Student: The target is a LexA family protein from an unclassified Streptomyces, possibly just one domain of it: MGCVIRLTARRLQILETITAHVAAHGVGPSIRELGGAVGLTSSSSVAHQLTQLERGGCLVRTGRAWSTAELTATAVRRLAASR

The starting binder is a nanobody: EVQLVESGGGLVQPGGSLRLSCAASGSISGAIVQAWYRQAPGKGRELVAGINSNGGTFYADSVKGRFTISRDNAKNTLYLQMNSLRPEDTAVYYCAFPIVDVRRAKIITYWGQGTLVTVSS

Structure prediction before any mutation:
Amino acid sequence: MGCVIRLTARRLQILETITAHVAAHGVGPSIRELGGAVGLTSSSSVAHQLTQLERGGCLVRTGRAWSTAELTATAVRRLAASR
Amino acid sequence: EVQLVESGGGLVQPGGSLRLSCAASGSISGAIVQAWYRQAPGKGRELVAGINSNGGTFYADSVKGRFTISRDNAKNTLYLQMNSLRPEDTAVYYCAFPIVDVRRAKIITYWGQGTLVTVSS
Repeated sequence: MGCVIRLTARRLQILETITAHVAAHGVGPSIRELGGAVGLTSSSSVAHQLTQLERGGCLVRTGRAWSTAELTATAVRRLAASR
Repeated sequence: EVQLVESGGGLVQPGGSLRLSCAASGSISGAIVQAWYRQAPGKGRELVAGINSNGGTFYADSVKGRFTISRDNAKNTLYLQMNSLRPEDTAVYYCAFPIVDVRRAKIITYWGQGTLVTVSS
């Protein structure tokens, strides 16, 4: 059972923005792209949220960069339920 | 099944404005984001603007302050108001809705056919 952490409005927005970016580019956004898109004021705040989502089982990375992050199947189901 | 039809593209002078529409048919209740994308000649497709499930909007840096995304839930229509257009905004514009297929735990993205915007003097 993955992705059991609290999905705050900010975390939902991050997951949704990753989804939109992947649809266009085939990869997720960089930290800078994501911060700009969701209105976070610092890269460390963006990185912190991404780390919490990964540790919480909502994202997995296929490489070292955050652009390689993908939503887990459980995260996808939680996005459907949160609507 | 969702069908998306874009309209409102055309030829416009630099500094001009256009409003794009994306009419959706079918159920969009599973859409986790509603977004506009564009593809310039010889370039890859890029995300332009989107509306998240909670109504929050986001924009690519290149269009912030000039473009405004909105939707009319009663008409099932997504809009993109484009002001202060520049030649580099020339592209085919697409709307797309990533939708969760709950049974497969997958996101399926439905795309419109695109509408051409040309910004030229």

How does it sit, with residues numbered sequentially along each chain rather than by an antibody scheme?

Tutor: The structures and binding outcomes here are all computed, not measured. The nanobody lies on a largely helical surface. CDR1 reaches target Glu16, Thr19, Leu79 and Arg83, while CDR2 meets target Gln13, Glu16 and Ala37. CDR3 covers target Thr19 and the helix from Ala73 to Ala80, and framework residues rest on target Ala20, Ala23 and Ala24.

Student: The first variant changes binder Ile32 to Arg and Asn52 to His. Ile32 lies against target Thr19, Leu79 and Arg83, and Asn52 against Gln13 and Glu16. Should it bind worse?

Tutor: No, it is predicted to bind far better, and becomes the parent sequence, the base for further mutations. Arg32 forms a salt bridge with target Glu16 and hydrogen bonds to the backbone of Leu79 and Ser82. His52 bonds to target Glu16 and the Ala37 backbone, and binder Asn54 gains a bond to target Gln13. This polar network probably outweighs Arg32's closeness to the positive target Arg83, though neither mutation can be credited alone.

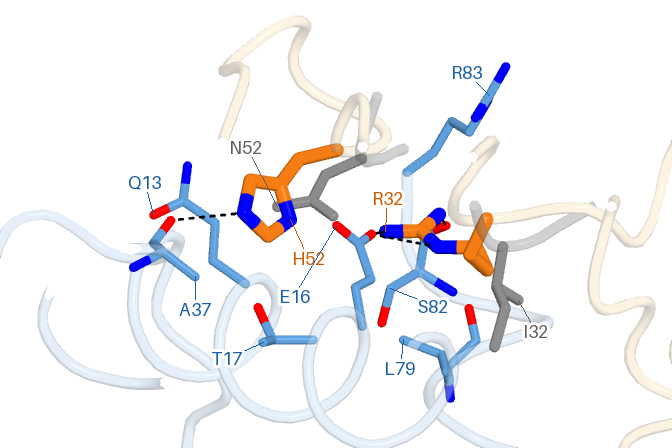
Ile32 to Arg and Asn52 to His near target Glu16, Ala37, Leu79 and Ser82, with old side chains gray, new ones orange and target residues blue. The close-ups each come from a single predicted structure, whose polar contacts are dashed; a bond that most other predictions lack is treated as absent in the text.

Student: Binder Asn54 now has that bond to target Gln13, and Thr109 grazes target Ala23. Would Asn54 to Thr with Thr109 to Ile compromise the hold?

Tutor: Yes, severely, by prediction. No reliable binding pose emerges, so there are no contacts to explain the loss.

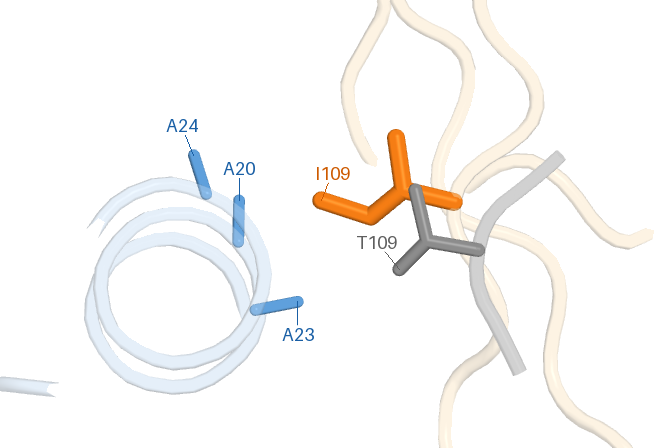
Thr109 to Ile beside target Ala20, Ala23 and Ala24.

Student: Tell me whether Ser53 to Pro, Pro98 to His and Val100 to Trp gain or lose affinity. Binder Ser53 hydrogen bonds to target Glu16, Pro98 touches Thr19, and Val100 touches Val76 and Ala80.

Tutor: The variant loses much of its predicted affinity. Trp100 covers more of the target, but His98 makes little contact and Pro53 no longer bonds to target Glu16. Proline has neither a backbone NH nor a hydroxyl to donate, which may be part of the cost.

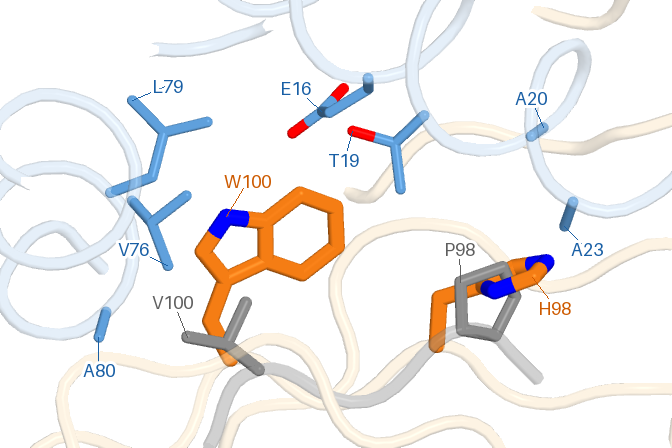
Val100 to Trp and Pro98 to His near target Thr19, Ala20, Val76 and Ala80.

Student: Should Arg32 to Leu with Ser53 to Arg bind worse than the parent sequence? Both binder residues currently engage target Glu16.

Tutor: No, it is expected to bind about the same, and the parent stays. Leu32 gives up the salt bridge and rests on target Thr19 and Leu79. Arg53 keeps a backbone bond to target Glu16 and reaches the Leu79 backbone, perhaps taking over part of Arg32's role.

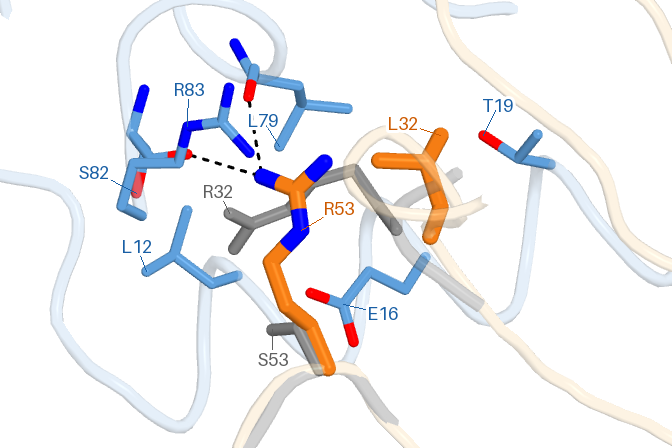
Arg32 to Leu and Ser53 to Arg near target Glu16, Thr19 and Leu79.

Student: Would Asn54 to Tyr with Lys106 to Arg loosen the grip? Binder Asn54 bonds to target Gln13, while Lys106 only brushes Val76.

Tutor: Probably, and by a lot. Tyr54 lies against target Ala9 and Leu12 without the Gln13 bond. Arg106 remains marginal, so that missing bond is the likelier cause.

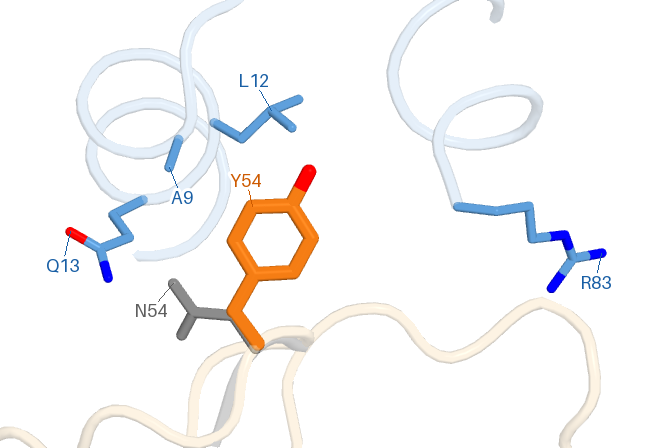
Asn54 to Tyr near target Ala9, Leu12 and Gln13.

Student: What happens to affinity with Asn54 to Gln, Arg104 to Glu and Lys106 to Arg? Binder Arg104 only skims target Arg77, and the other two start as before.

Tutor: Predicted affinity falls sharply. Glu104 finds no stable contact and Arg106 stays peripheral. Gln54 keeps an amide but misses target Gln13, suggesting that side-chain length matters, although both this variant and the previous one also carry Arg106.

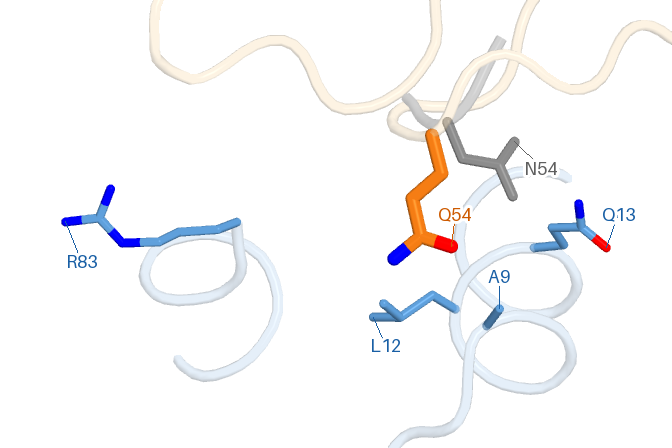
Asn54 to Gln near target Ala9, Leu12 and Gln13.

Student: Binder Arg32 and His52 both bond to target Glu16 and to the target's backbone. Should Arg32 to Tyr with His52 to Tyr bind worse?

Tutor: Yes, far worse in the predictions. Tyr52 keeps the bond to target Ala37 and adds one to Thr17, while Tyr32 leans on Leu79 and Arg83. Both touch target Glu16 without bonding to it, which probably leaves its charge poorly satisfied.

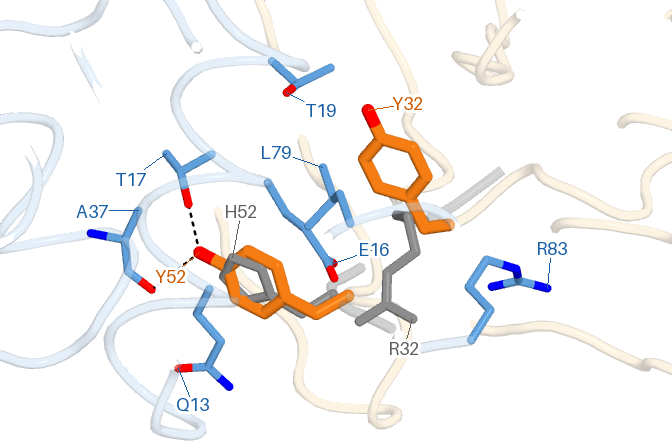
Arg32 to Tyr and His52 to Tyr near target Glu16, Thr17, Ala37 and Leu79.

Student: Would Asn54 to Asp with Pro98 to Asn compromise the hold? The old binder residues contact target Gln13 and Thr19, respectively.

Tutor: Unlikely; the hold would probably tighten, and this becomes the parent sequence. Asp54, about the size of Asn, keeps the bond to target Gln13 and nestles against it. Asn98 sits on target Ala20, while binder Tyr37 and Leu47 lose contact there. Either mutation could supply the gain.

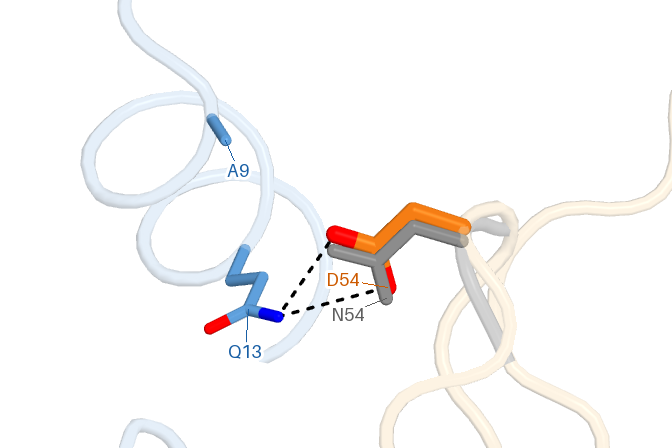
Asn54 to Asp beside target Ala9 and Gln13.

Student: Does Asn98 to Phe with Lys106 to Met gain or lose affinity? Binder Asn98 rests on target Ala20, and Lys106 still just brushes Val76.

Tutor: It loses predicted affinity. Phe98 spreads over target Ala20 and Ala23, binder Thr109 loses its contact with Ala23, and Met106 stays marginal. The ring may be crowding its neighbour.

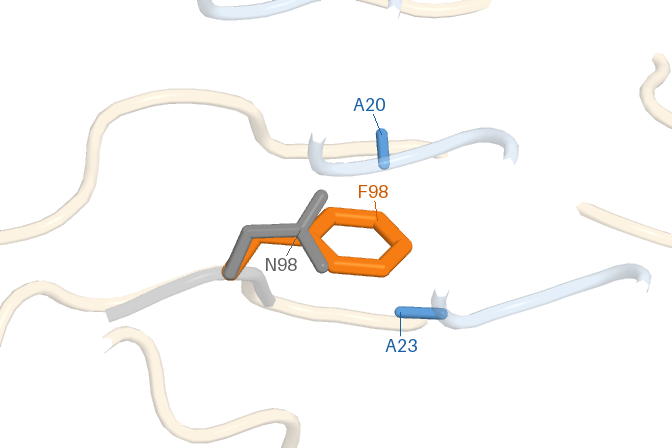
Asn98 to Phe beside target Ala20 and Ala23.

Student: Binder Gln34 has no lasting target contact, and Val100 touches target Ala80. Should Gln34 to Lys with Val100 to Ala bind worse?

Tutor: No, it is modelled as about equal, and the parent stays. Lys34 finds no partner either, and Ala100 still reaches target Ala80, so a small side chain seems sufficient there.

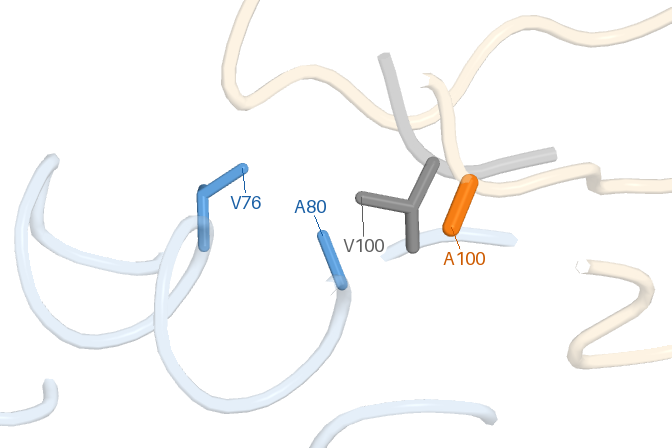
Val100 to Ala beside target Val76 and Ala80.

Student: Would Ser53 to His, Asp54 to Asn and Ala105 to Leu weaken the hold? Binder Ser53 bonds to target Glu16, Asp54 bonds to Gln13, and Ala105 touches Arg77.

Tutor: Unlikely; it is predicted to strengthen, making this the parent sequence. His53 gives up the side-chain bond to target Glu16 but keeps the backbone one and lies against Arg83. Asn54 still bonds to target Gln13, and Leu105 rests on Arg77. Extra packing against the two arginines may help, though the mutations are not separated.

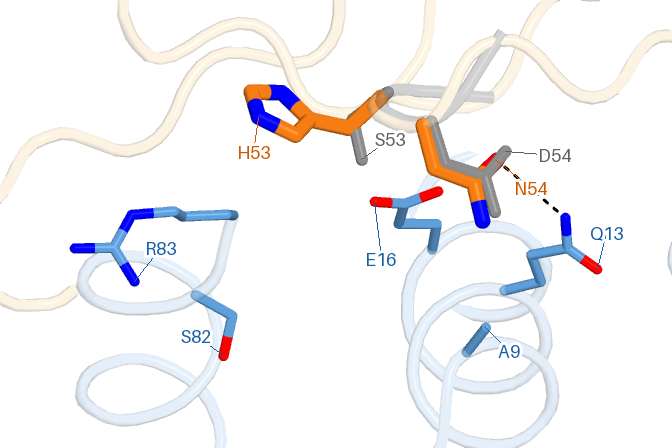
Ser53 to His and Asp54 to Asn near target Gln13, Glu16 and Arg83.

Student: Tell me how Arg32 to Lys with Thr109 to Tyr affects affinity. Binder Arg32 has its salt bridge to target Glu16, and Thr109 lies on Ala23.

Tutor: Computed affinity drops steeply. Lys32 keeps the bonds to the backbone of target Leu79 and Ser82 but loses the salt bridge. Its single amine probably cannot span what arginine's broad guanidinium does. Tyr109, against target Ala20 and Ala23, may also be too bulky.

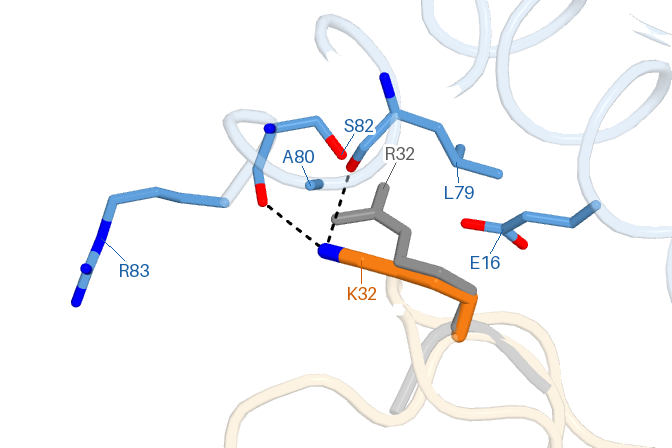
Arg32 to Lys near target Glu16, Leu79 and Ser82.

Student: Binder Phe58 covers target Ala37, and Ile107 touches Thr19. Should Phe58 to Thr with Ile107 to Leu bind worse?

Tutor: Yes, it is predicted to bind worse. Leu107 adds contact with target Val76, but Thr58 hardly reaches Ala37. Binder His52 loses its bond to target Ala37 and His53 its bond to Glu16, so the ring at 58 may help seat CDR2.

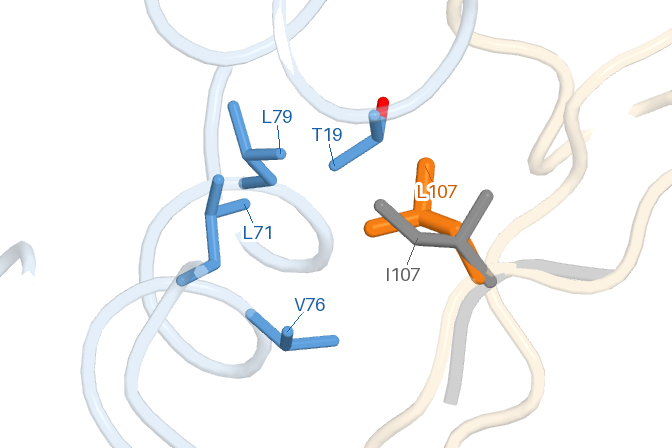
Ile107 to Leu near target Thr19, Val76 and Leu79.

Student: Would Arg32 to Asn, Leu105 to Asp and Ile107 to Met compromise the hold? Those binder residues meet target Glu16, Arg77 and Thr19, respectively.

Tutor: Yes, it is expected to weaken greatly. The binder shifts position, Asn32 only grazes target Glu16, Met107 only grazes Leu79, and Asp105 has no stable partner. Losing several supports at once is the likely cause.

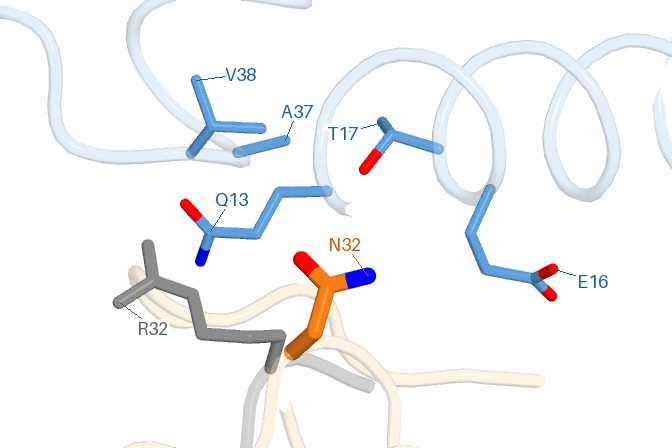
Arg32 to Asn near target Gln13, Glu16 and Thr17, with the old binder overlaid on the new pose.

Student: Is affinity gained or lost with Arg32 to Met, His52 to Phe and Phe58 to Trp? The first two binder residues bond to target Glu16, and Phe58 covers Ala37.

Tutor: A large loss is predicted. Trp58 still covers target Ala37, and Met32 and Phe52 still touch Glu16, but the polar bonds at binder positions 32 and 52 are gone. Surrounding a carboxylate with nonpolar groups is probably costly.

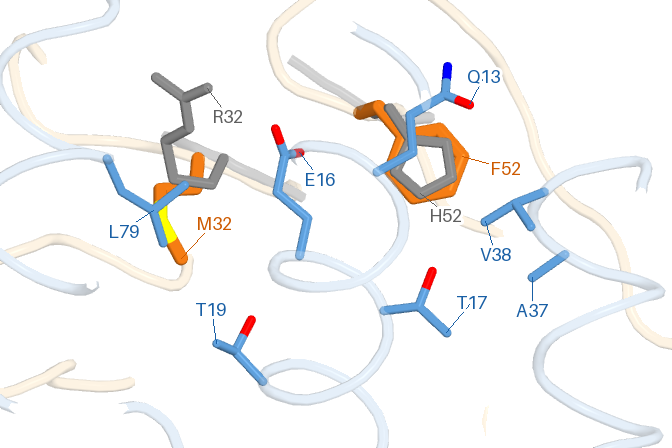
His52 to Phe and Arg32 to Met near target Gln13, Glu16, Thr19 and Leu79.

Student: Should Phe58 to Tyr with Thr109 to Gly bind worse? These binder residues sit on target Ala37 and Ala23, respectively.

Tutor: No, predicted binding is about the same, so the parent stands. Tyr58 preserves the ring on target Ala37. Gly109 loses touch with the target, suggesting that the threonine's contact adds little.

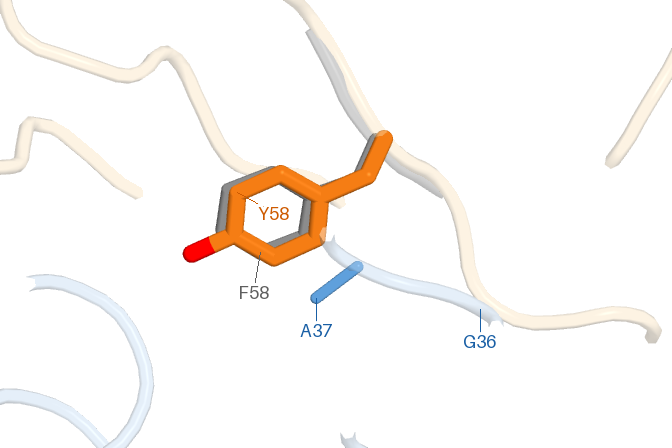
Phe58 to Tyr beside target Gly36 and Ala37.

Student: Would Arg32 to Phe with Phe58 to Leu loosen the hold? Binder Arg32 links target Glu16, Leu79 and Ser82, while Phe58 lies on Ala37.

Tutor: Very likely, and substantially. Phe32 touches target Glu16, Thr19 and Leu79 without bonding. Leu58 still meets target Ala37, yet CDR2 loses hydrogen bonds to Ala37, Glu16 and Gln13. That resembles the Thr58 variant, so both mutations may contribute.

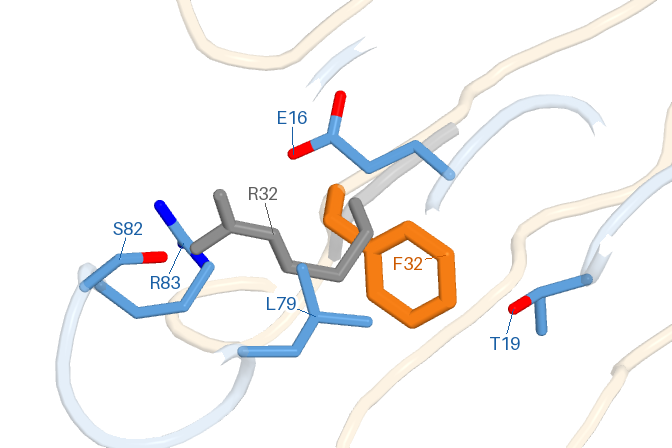
Arg32 to Phe near target Glu16, Thr19 and Leu79.

Student: Does His52 to Lys with Val102 to Leu gain or lose affinity? Binder His52 bonds to target Glu16 and the Ala37 backbone, and Val102 skims Ala80.

Tutor: It loses heavily in the predictions, and no dependable pose is found. A flexible lysine may be unable to replace the ring's two bonds, but there are no contacts to confirm that.

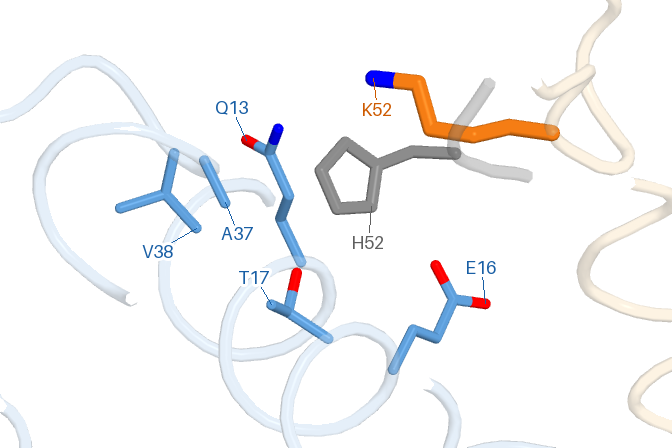
His52 to Lys near target Gln13, Glu16 and Ala37.

Student: Which design comes out best overall?

Tutor: The one carrying Ile32 to Arg, Asn52 to His, Ser53 to His, Pro98 to Asn and Ala105 to Leu. It is predicted to bind far better than the start, with a confidently modelled interface: EVQLVESGGGLVQPGGSLRLSCAASGSISGARVQAWYRQAPGKGRELVAGIHHNGGTFYADSVKGRFTISRDNAKNTLYLQMNSLRPEDTAVYYCAFNIVDVRRLKIITYWGQGTLVTVSS

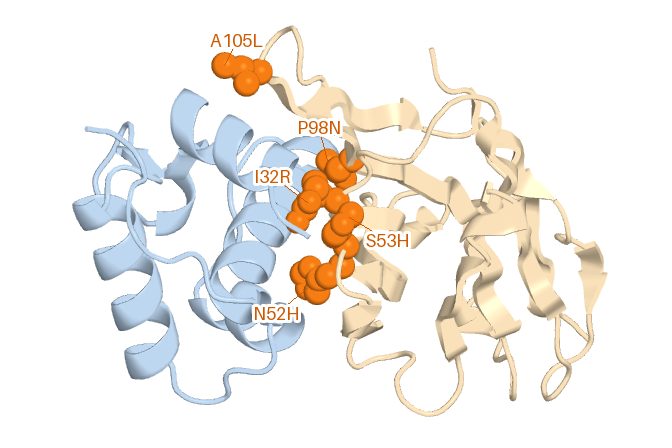
The whole final complex, with the target pale blue, the binder pale orange and side chains that differ from the start as orange spheres.

Student: What does this target want from a binder?

Tutor: The predictions favor polar partners around target Glu16. Binder Arg32 pairs with its charge while bonding to the backbone of target Leu79 and Ser82, His52 links it to target Ala37, and His53 adds a backbone bond. Alongside, they favor Asn or Asp at binder position 54 for target Gln13, and Phe or Tyr at 58 over target Ala37. In CDR3, modest side chains suit the helical surface: Asn98 on target Ala20, Val or Ala at 100 on Ala80, Leu105 on Arg77 and Ile107 on Thr19.

They disfavor proline at binder position 53, bulky residues at 98 and 109, and replacing His52. Replacing Arg32 breaks even only when Leu32 comes with Arg53. These preferences are inferred from combined mutations, but added packing repeatedly fails to make up for lost bonds to target Glu16 and Gln13.